# Reading a Binder Interface, One Edit at a Time

## The target and its site

The target is a DUF3592 domain-containing protein from Pseudomonadota, possibly one domain of a longer chain. "DUF" marks a domain of unknown function.

Target sequence: MNISWVELAFGAMVIIAQGLSFWFIYWLFKKLRKPKPAAAAYAPGTGLDGKAIPVLATFIGLRRVPWVALATNSLNPVFRLDGQQMIYRVLRQKQRLLRDVSRVDMRTAYGTFNLIFEFADSPFTFIVNLGSASRMAYVLSLLPPGIALSERAQAVRMPAAL

The binder is a minibinder of 86 residues.

Starting design: DEKRARRRKLKAMLRKLRRAAKSGKLKEARAAIDSINEFLENGDDNDEEMQKLLDEYEDALEDFAKLVERALSRSRSRSRRRRRSR

Predicted starting complex, target first:
């Protein structure tokens, strides 16, 4: 029974590489599957002065560098759509007209479901992690029909009234 | 009180960010931003004086945005030159 030393070493390397791959995938799923607490007042469309949207986190980003978040809020984020305006908080609570939004994009990665609001008069973006694809589609359906959507965002929009 | 101590700590972190941004030290400025974000996540800050500090932080982020824009412009120029010279 002679097994080549090279064959044994090669087989061991393959097994170790597979084990590390499975461990990394398991670790990644474990990290991504941990839910963050939702806002206490969960119920889209229940407020008289607007629709409070449950969100996991809000961010300030840069339009020119979309992969970088300059500010983060996962403790007490705010996102509300109130007719033709949006109310949100990353650092301070802000109110902007939805007509001032120059583009809405979306990005999903590793359990995050982000909408990205761009404003023509600012280098900053507002980014919100909605926590699910269905919540993201719902928010997109609440936006005015004339708002500029990226191709990705158009494909995901759930109509509030078809 | 505890709110005053928290505001003083944020002020110190803002000074660190502004110094790094003024010196053009992008990596240090980013590290200061990450520290401030973690600090803000550890407390609920509703007082008016803290809100004024958050305005100052937004101003510092504008300065950082200019720094990033300048670095991106330099990187594109260097990449074109290196590609030509191969």
């Amino acid at each position: 029974m002679n097994i080549s030393w090279v064959e044994l070493a090669f087989g061991a390397m393959v097994i170790i590489a597979q084990g590390l791959s499975f461990w990394f995938i398991y670790w990644l799923f474990k990290k991504l599957r941990k839910p963050k607490p939702a806002a206490a007042a969960y119920a889209p469309g229940t407020g008289l002065d607007g629709k409070a949207i449950p969100v996991l986190a809000t961010f300030i980003g840069l339009r020119r560098v979309p992969w970088v978040a300059l500010a983060t809020n996962s403790l007490n984020p705010v996102f509300r759509l109130d007719g033709q305006q949006m109310i949100y908080r990353v650092l301070r609570q802000k109110q902007r007209l939805l007509r001032d939004v120059s583009r809405v994009d979306m990005r999903t990665a590793y359990g995050t479901f982000n909408l990205i609001f761009e404003f023509a008069d600012s280098p900053f973006t507002f980014i919100v992690n909605l926590g699910s694809a269905s919540r993201m589609a719902y928010v997109l359906s609440l936006l005015p029909p004339g708002i500029a959507l990226s191709e990705r965002a158009q494909a995901v929009r759930m109509p509030a009234a078809l | 009180d505890e709110k005053r101590a928290r505001r003083r700590k944020l002020k110190a972190m803002l000074r660190k960010l502004r110094r790094a941004a003024k010196s053009g030290k992008l990596k240090e400025a980013r590290a200061a931003i990450d520290s401030i974000n973690e600090f803000l996540e550890n407390g609920d800050d509703n007082d008016e004086e803290m809100q004024k500090l958050l305005d100052e932080y937004e101003d510092a982020l504008e300065d950082f945005a200019k720094l990033v824009e300048r670095a991106l412009s330099r990187s594109r120029s260097r990449s074109r030159r290196r590609r030509r010279s191969r």

The site mixes two chemistries. The target's Leu62, Leu70, Leu91 and Phe124 offer greasy surface, while its Arg64, Arg92 and Lys94 bring positive charge. The binder meets them with helices 2 and 3. Every structure and outcome here is a model's prediction, and no experiment has tested any of them. Each round edits the working design, which changes only when an edit is carried forward.

## The Leu91 loop and the binder's tail

### Round 1

Problem: Leu40 sits late in helix 2 and Leu54 early in helix 3. What do Leu40Phe and Leu54Ile do together?

Solution: The modelled interface holds steady, and the working design stays as it is. Phe40 packs on the target's Leu91, which Leu40 only grazes, and Ile54 keeps Leu54's packing on the target's Leu91 and Arg92. Both edits swap one greasy side chain for another, which probably explains the small effect.

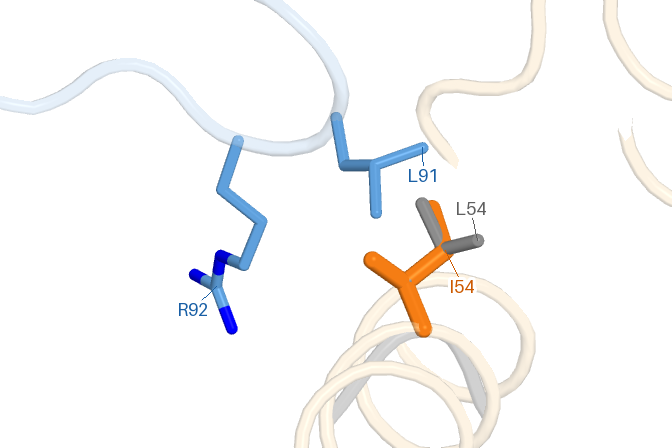
Leu54Ile beside the target's Leu91 and Arg92, with the old side chain gray, the new one orange and the target's residues blue. In every panel, a dashed line is a polar contact in that particular model; a bond that most other predictions lack is treated as absent in the text.

### Round 2

Problem: Arg84 lies near the far end of helix 3. Does Arg84Phe matter?

Solution: No real change is predicted, so the edit is not kept. Neither Arg84 nor Phe84 has a lasting contact with the target. A side chain that meets nothing likely has little to gain or lose.

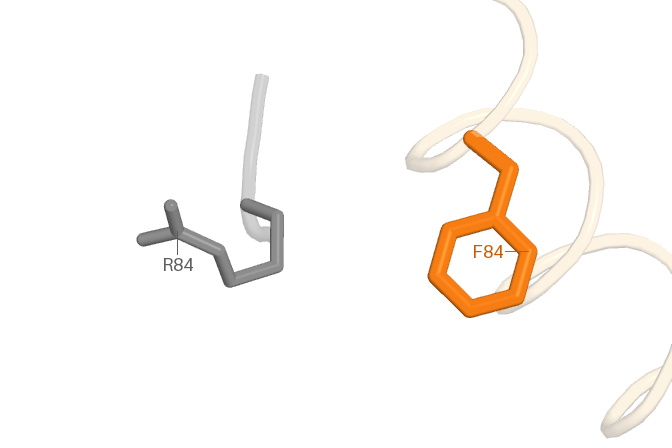
Arg84Phe, with no target residue close enough to be drawn.

## Helix 2 over the target's strand

### Round 3

Problem: Glu41 sits near the end of helix 2. What follows from Glu41Val?

Solution: The modelled interface deteriorates, and Glu41 stays. Glu41 packs on the target's Asn73 and Ser74 and hydrogen-bonds to Ser74, including its backbone. Val41 has only a loose brush with the target's Leu75. Valine's side chain cannot hydrogen-bond, a likely reason for the loss. The binder's Gln51 also loses its hydrogen bond to the target's Arg92.

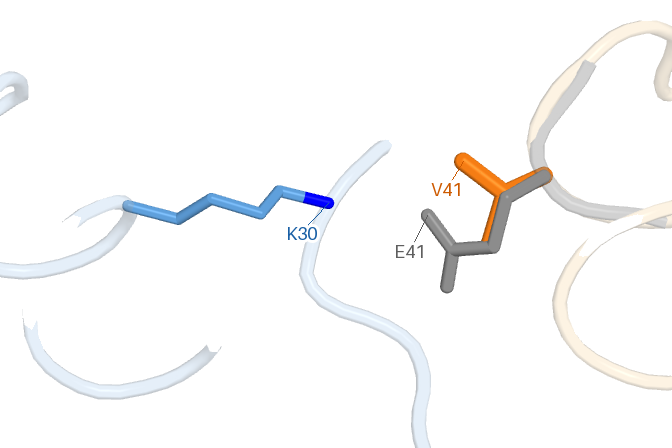
Glu41Val, drawn with the target's Lys30.

### Round 4

Problem: One turn earlier in helix 2 is Asn37. Can Asn37Leu take its place?

Solution: Again the modelled interface deteriorates, and Asn37 remains. Leu37 packs on the target's Leu70 and Ala71, but Asn37's hydrogen bond to the backbone of Leu70 is gone. Greasy contact probably does not repay that polar loss. Elsewhere, the binder's Gln51 and Leu54 lose contacts with the target's Arg92.

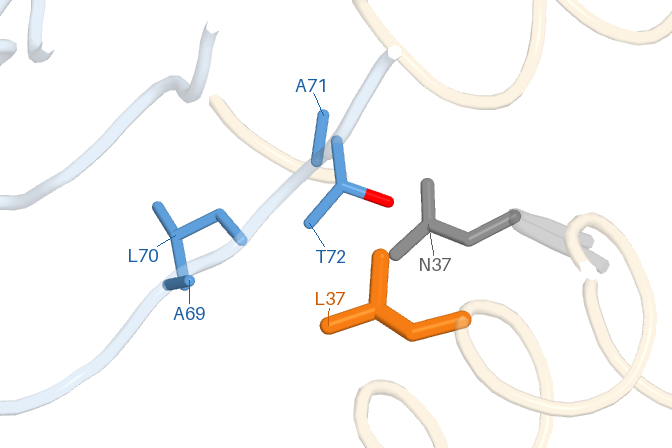
Asn37Leu against the target's Ala69, Leu70, Ala71 and Thr72.

## Paired edits at the core

### Round 5

Problem: Glu58 and Leu61 sit mid-helix 3, three residues apart. What does Glu58Gln with Leu61Phe do?

Solution: The modelled interface deteriorates sharply, and neither edit is kept. In the working design, Glu58 packs on the target's Leu91 and forms a salt bridge with its Lys94, while Leu61 packs on the target's Leu70 and Phe124. The variant has no reliable predicted placement, so its new contacts cannot be read. Glutamine's lack of charge may contribute, but the pair does not show which edit does the harm.

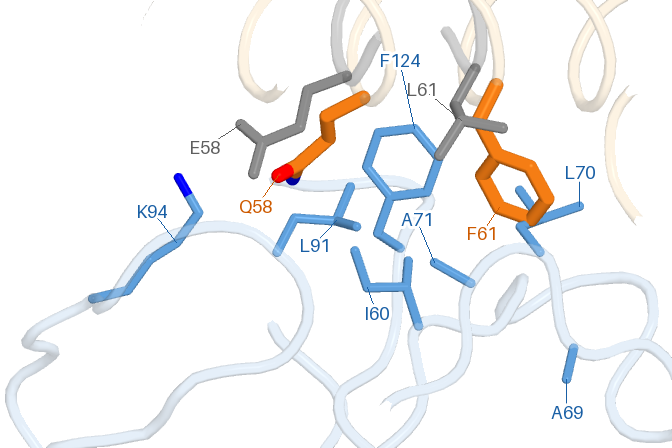
Glu58Gln and Leu61Phe laid onto the earlier pose, near target residues including Leu70, Leu91, Lys94 and Phe124.

### Round 6

Problem: Ile33 and Asn37 are one turn apart on helix 2. How does the pair Ile33Tyr and Asn37Glu fare?

Solution: Here too the predicted loss is large, and the working design is unchanged. Ile33 packs on the target's Leu70, and Asn37 hydrogen-bonds to that residue's backbone and packs on Ala71. With both edits, the model settles on no dependable pose. The contacts do not say why, or which edit weighs more.

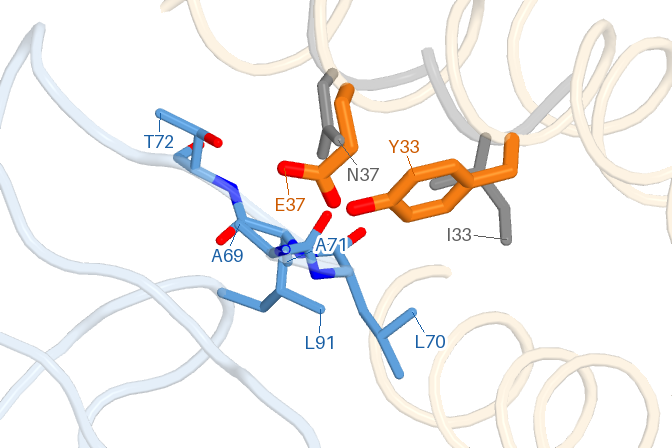
Ile33Tyr and Asn37Glu laid onto the earlier pose, near the target's Ala69, Leu70, Ala71, Thr72 and Leu91.

## Greasy and charged positions on helix 3

### Round 7

Problem: Back at Leu54, what if the side chain turns polar, as in Leu54Gln?

Solution: The modelled interface deteriorates, so Leu54 stays. Leucine packs on the target's Leu91 and Arg92, whereas Gln54 makes only slight contact with either. A polar side chain is probably a poorer partner for this partly greasy patch.

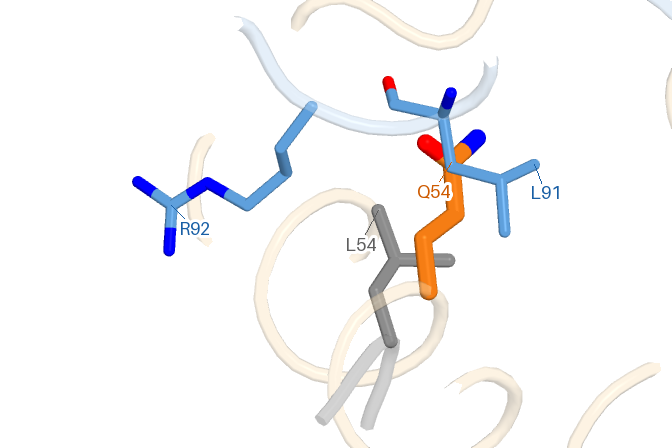
Leu54Gln beside the target's Leu91 and Arg92.

### Round 8

Problem: Glu58 and Glu69 both carry negative charge on helix 3. What happens with Glu58Gln and Glu69Gln together?

Solution: The modelled interface becomes far worse, and both glutamates stay. Glu58 has its salt bridge with the target's Lys94, and Glu69 has one with the target's Arg64. The variant gives no pose to trust. Losing negative charge opposite positive residues is a plausible cause, though the two positions cannot be separated here.

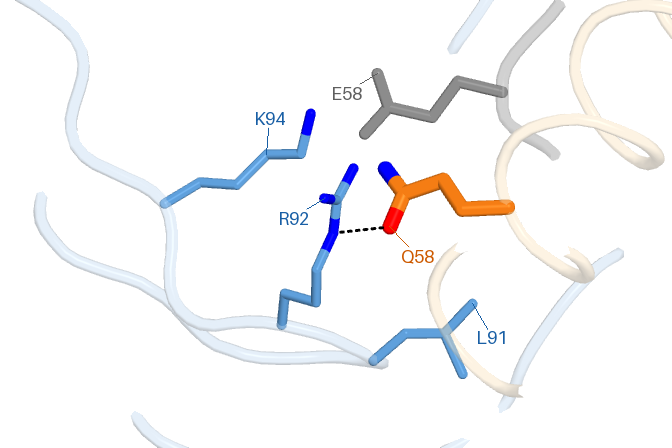
Glu58Gln near the target's Leu91, Arg92 and Lys94.

### Round 9

Problem: Leu54 can also become larger and aromatic. What does Leu54Phe do?

Solution: The modelled interface is essentially unchanged, and Leu54 is retained. Phe54 packs on the same two target residues, Leu91 and Arg92, though the binder's Gln51 loses its hydrogen bond to Arg92. Staying greasy seems to matter more here than exact shape.

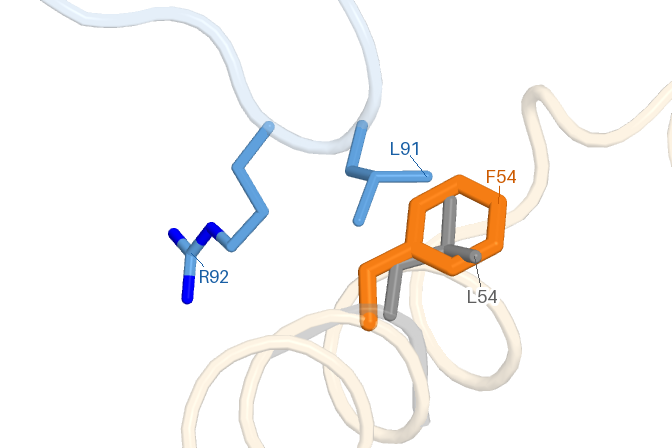
Leu54Phe beside the target's Leu91 and Arg92.

## The outer half of helix 3

### Round 10

Problem: Arg76 and Arg83 lie towards the end of helix 3. Do Arg76Gln and Arg83Ser help?

Solution: They leave the modelled interface level, and neither is carried forward. Arg76 sits near the target's Arg64, positive beside positive, and Gln76 removes that clash of charge without gaining a steady contact. Arg83 touches nothing before or after its edit. The pose also shifts, so the contacts do not fully explain the result.

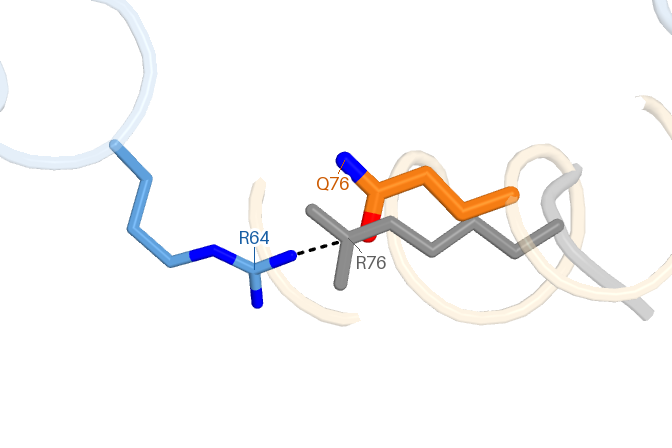
Arg76Gln near the target's Arg64.

### Round 11

Problem: Glu58Asp keeps the negative charge but shortens the side chain. Is charge alone enough?

Solution: It is not, by this prediction: the modelled interface deteriorates greatly, and Glu58 stays. Glu58 packs on the target's Leu91 and pairs with its Lys94, but the aspartate variant yields no well-defined pose. The shorter side chain may not reach its partners as well. This time the edit stands alone, so the loss belongs to position 58.

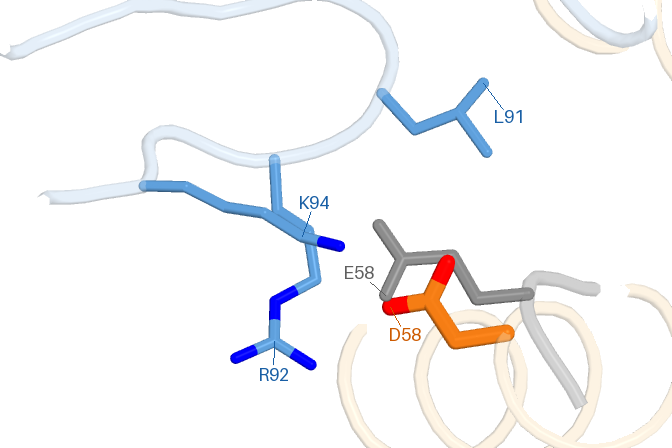
Glu58Asp near the target's Leu91, Arg92 and Lys94.

### Round 12

Problem: Glu69 has a salt bridge with the target's Arg64. What does Glu69Tyr do in its place?

Solution: The modelled interface improves, and Glu69Tyr is carried into the working design. The salt bridge goes, but Tyr69 packs on the target's Leu62 and Pro123 and hydrogen-bonds to the backbone of Arg63. An aromatic ring with a polar hydroxyl probably suits this mixed spot. The pose shifts as well, which may add to the gain.

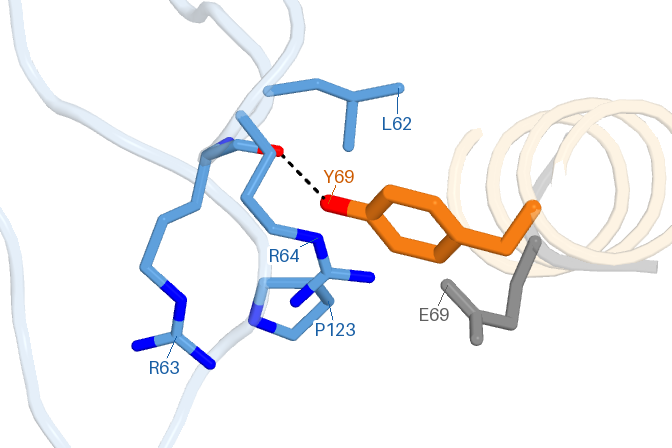
Glu69Tyr among the target's Leu62, Arg63, Arg64 and Pro123.

### Round 13

Problem: With Tyr69 in place, can helix 3 take two more aromatics, Glu58Trp and Ala65Tyr?

Solution: The modelled interface deteriorates severely, and both edits are dropped. Glu58 still packs on the target's Leu91 and pairs with Lys94, while Ala65 packs on the target's Leu62. No clear pose emerges for the variant. Tryptophan cannot replace the salt bridge, a likely part of the problem, but the bulk at position 65 is not ruled out.

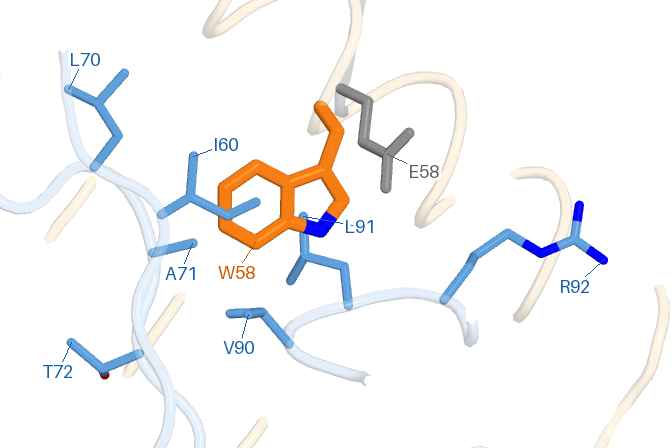
Glu58Trp laid onto the earlier pose, near target residues including Leu70, Leu91 and Arg92.

## Helix 2's early turns and the helix 3 core

### Round 14

Problem: Arg30 sits early in helix 2. What comes of Arg30Ile?

Solution: The modelled interface deteriorates, and Arg30 stays. Arg30 hydrogen-bonds to the backbone of the target's Ala69. Ile30 instead packs on the target's Leu28 and Leu32 in a shifted pose. The new greasy contacts probably do not make up for the lost polar one.

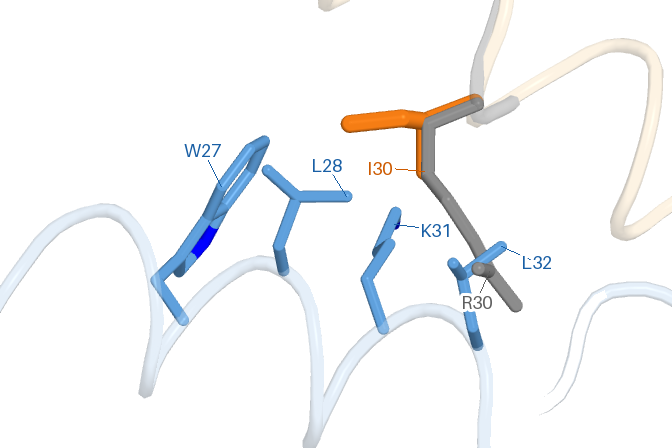
Arg30Ile near the target's Trp27, Leu28, Lys31 and Leu32.

### Round 15

Problem: Tyr57 and Glu62 both sit on helix 3. What do Tyr57Phe and Glu62Ala do together?

Solution: The modelled interface improves, and both edits join the working design. Phe57 keeps the packing on the target's Leu91 but gives up Tyr57's hydrogen bond to the backbone of Leu70. Ala62 still packs on the target's Phe124. Removing a charge beside that greasy ring may help, but the pose shifts and the edits came together, so neither earns the credit alone.

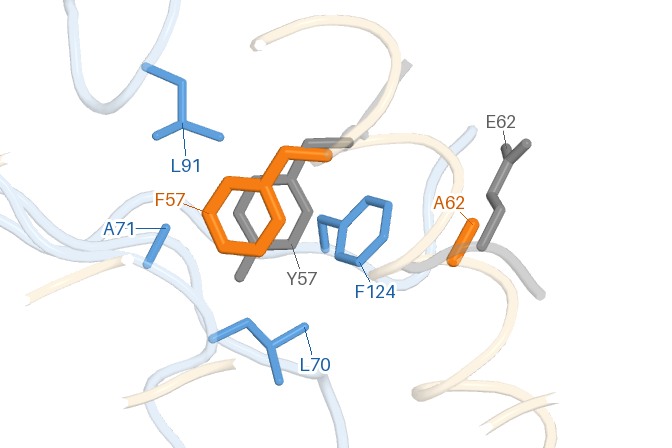
Tyr57Phe and Glu62Ala near the target's Leu70, Ala71, Leu91 and Phe124.

## The final design

The best design is the one from round 15, carrying Glu69Tyr, Tyr57Phe and Glu62Ala. Its modelled interface is greatly improved over the start.

Final design: DEKRARRRKLKAMLRKLRRAAKSGKLKEARAAIDSINEFLENGDDNDEEMQKLLDEFEDALADFAKLVYRALSRSRSRSRRRRRSR

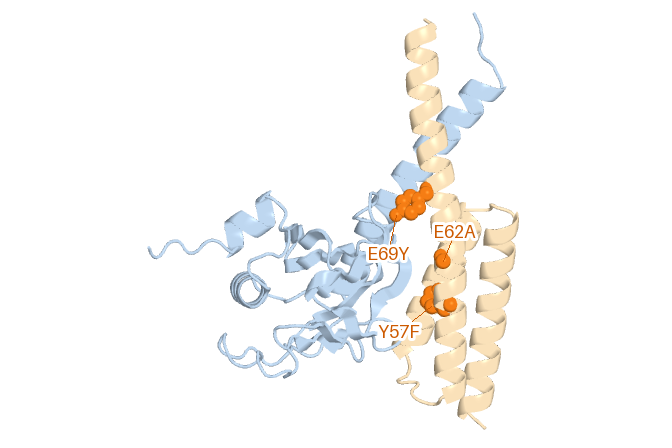
The whole final complex, with the target pale blue, the binder pale orange and the side chains that differ from the start as orange spheres.

## What this target wants from a binder

The predictions favor a glutamate at binder position 58, where it packs on the target's Leu91 and pairs with Lys94. Shortening it to aspartate is costly even alone, and the glutamine and tryptophan variants, always tested with a partner edit, also fare badly.

Position 54 wants a greasy side chain against the target's Leu91 and Arg92. Leucine, isoleucine and phenylalanine rank alike, though isoleucine was tried only in a pair, and glutamine falls behind.

On helix 2, the predictions favor polar side chains that hydrogen-bond to the target: Asn37 to the strand's backbone, and Glu41 at Ser74. Greasy replacements at 30, 37 and 41 all lose ground.

Position 69 favors tyrosine over glutamate, so not every salt bridge is worth keeping. Phenylalanine at 57 and alanine at 62 are favored as a pair, their separate shares unknown.

The main things to avoid are disturbing Glu58, trading helix 2's hydrogen bonds for grease, and expecting gains from side chains, such as residue 84, that never meet the target.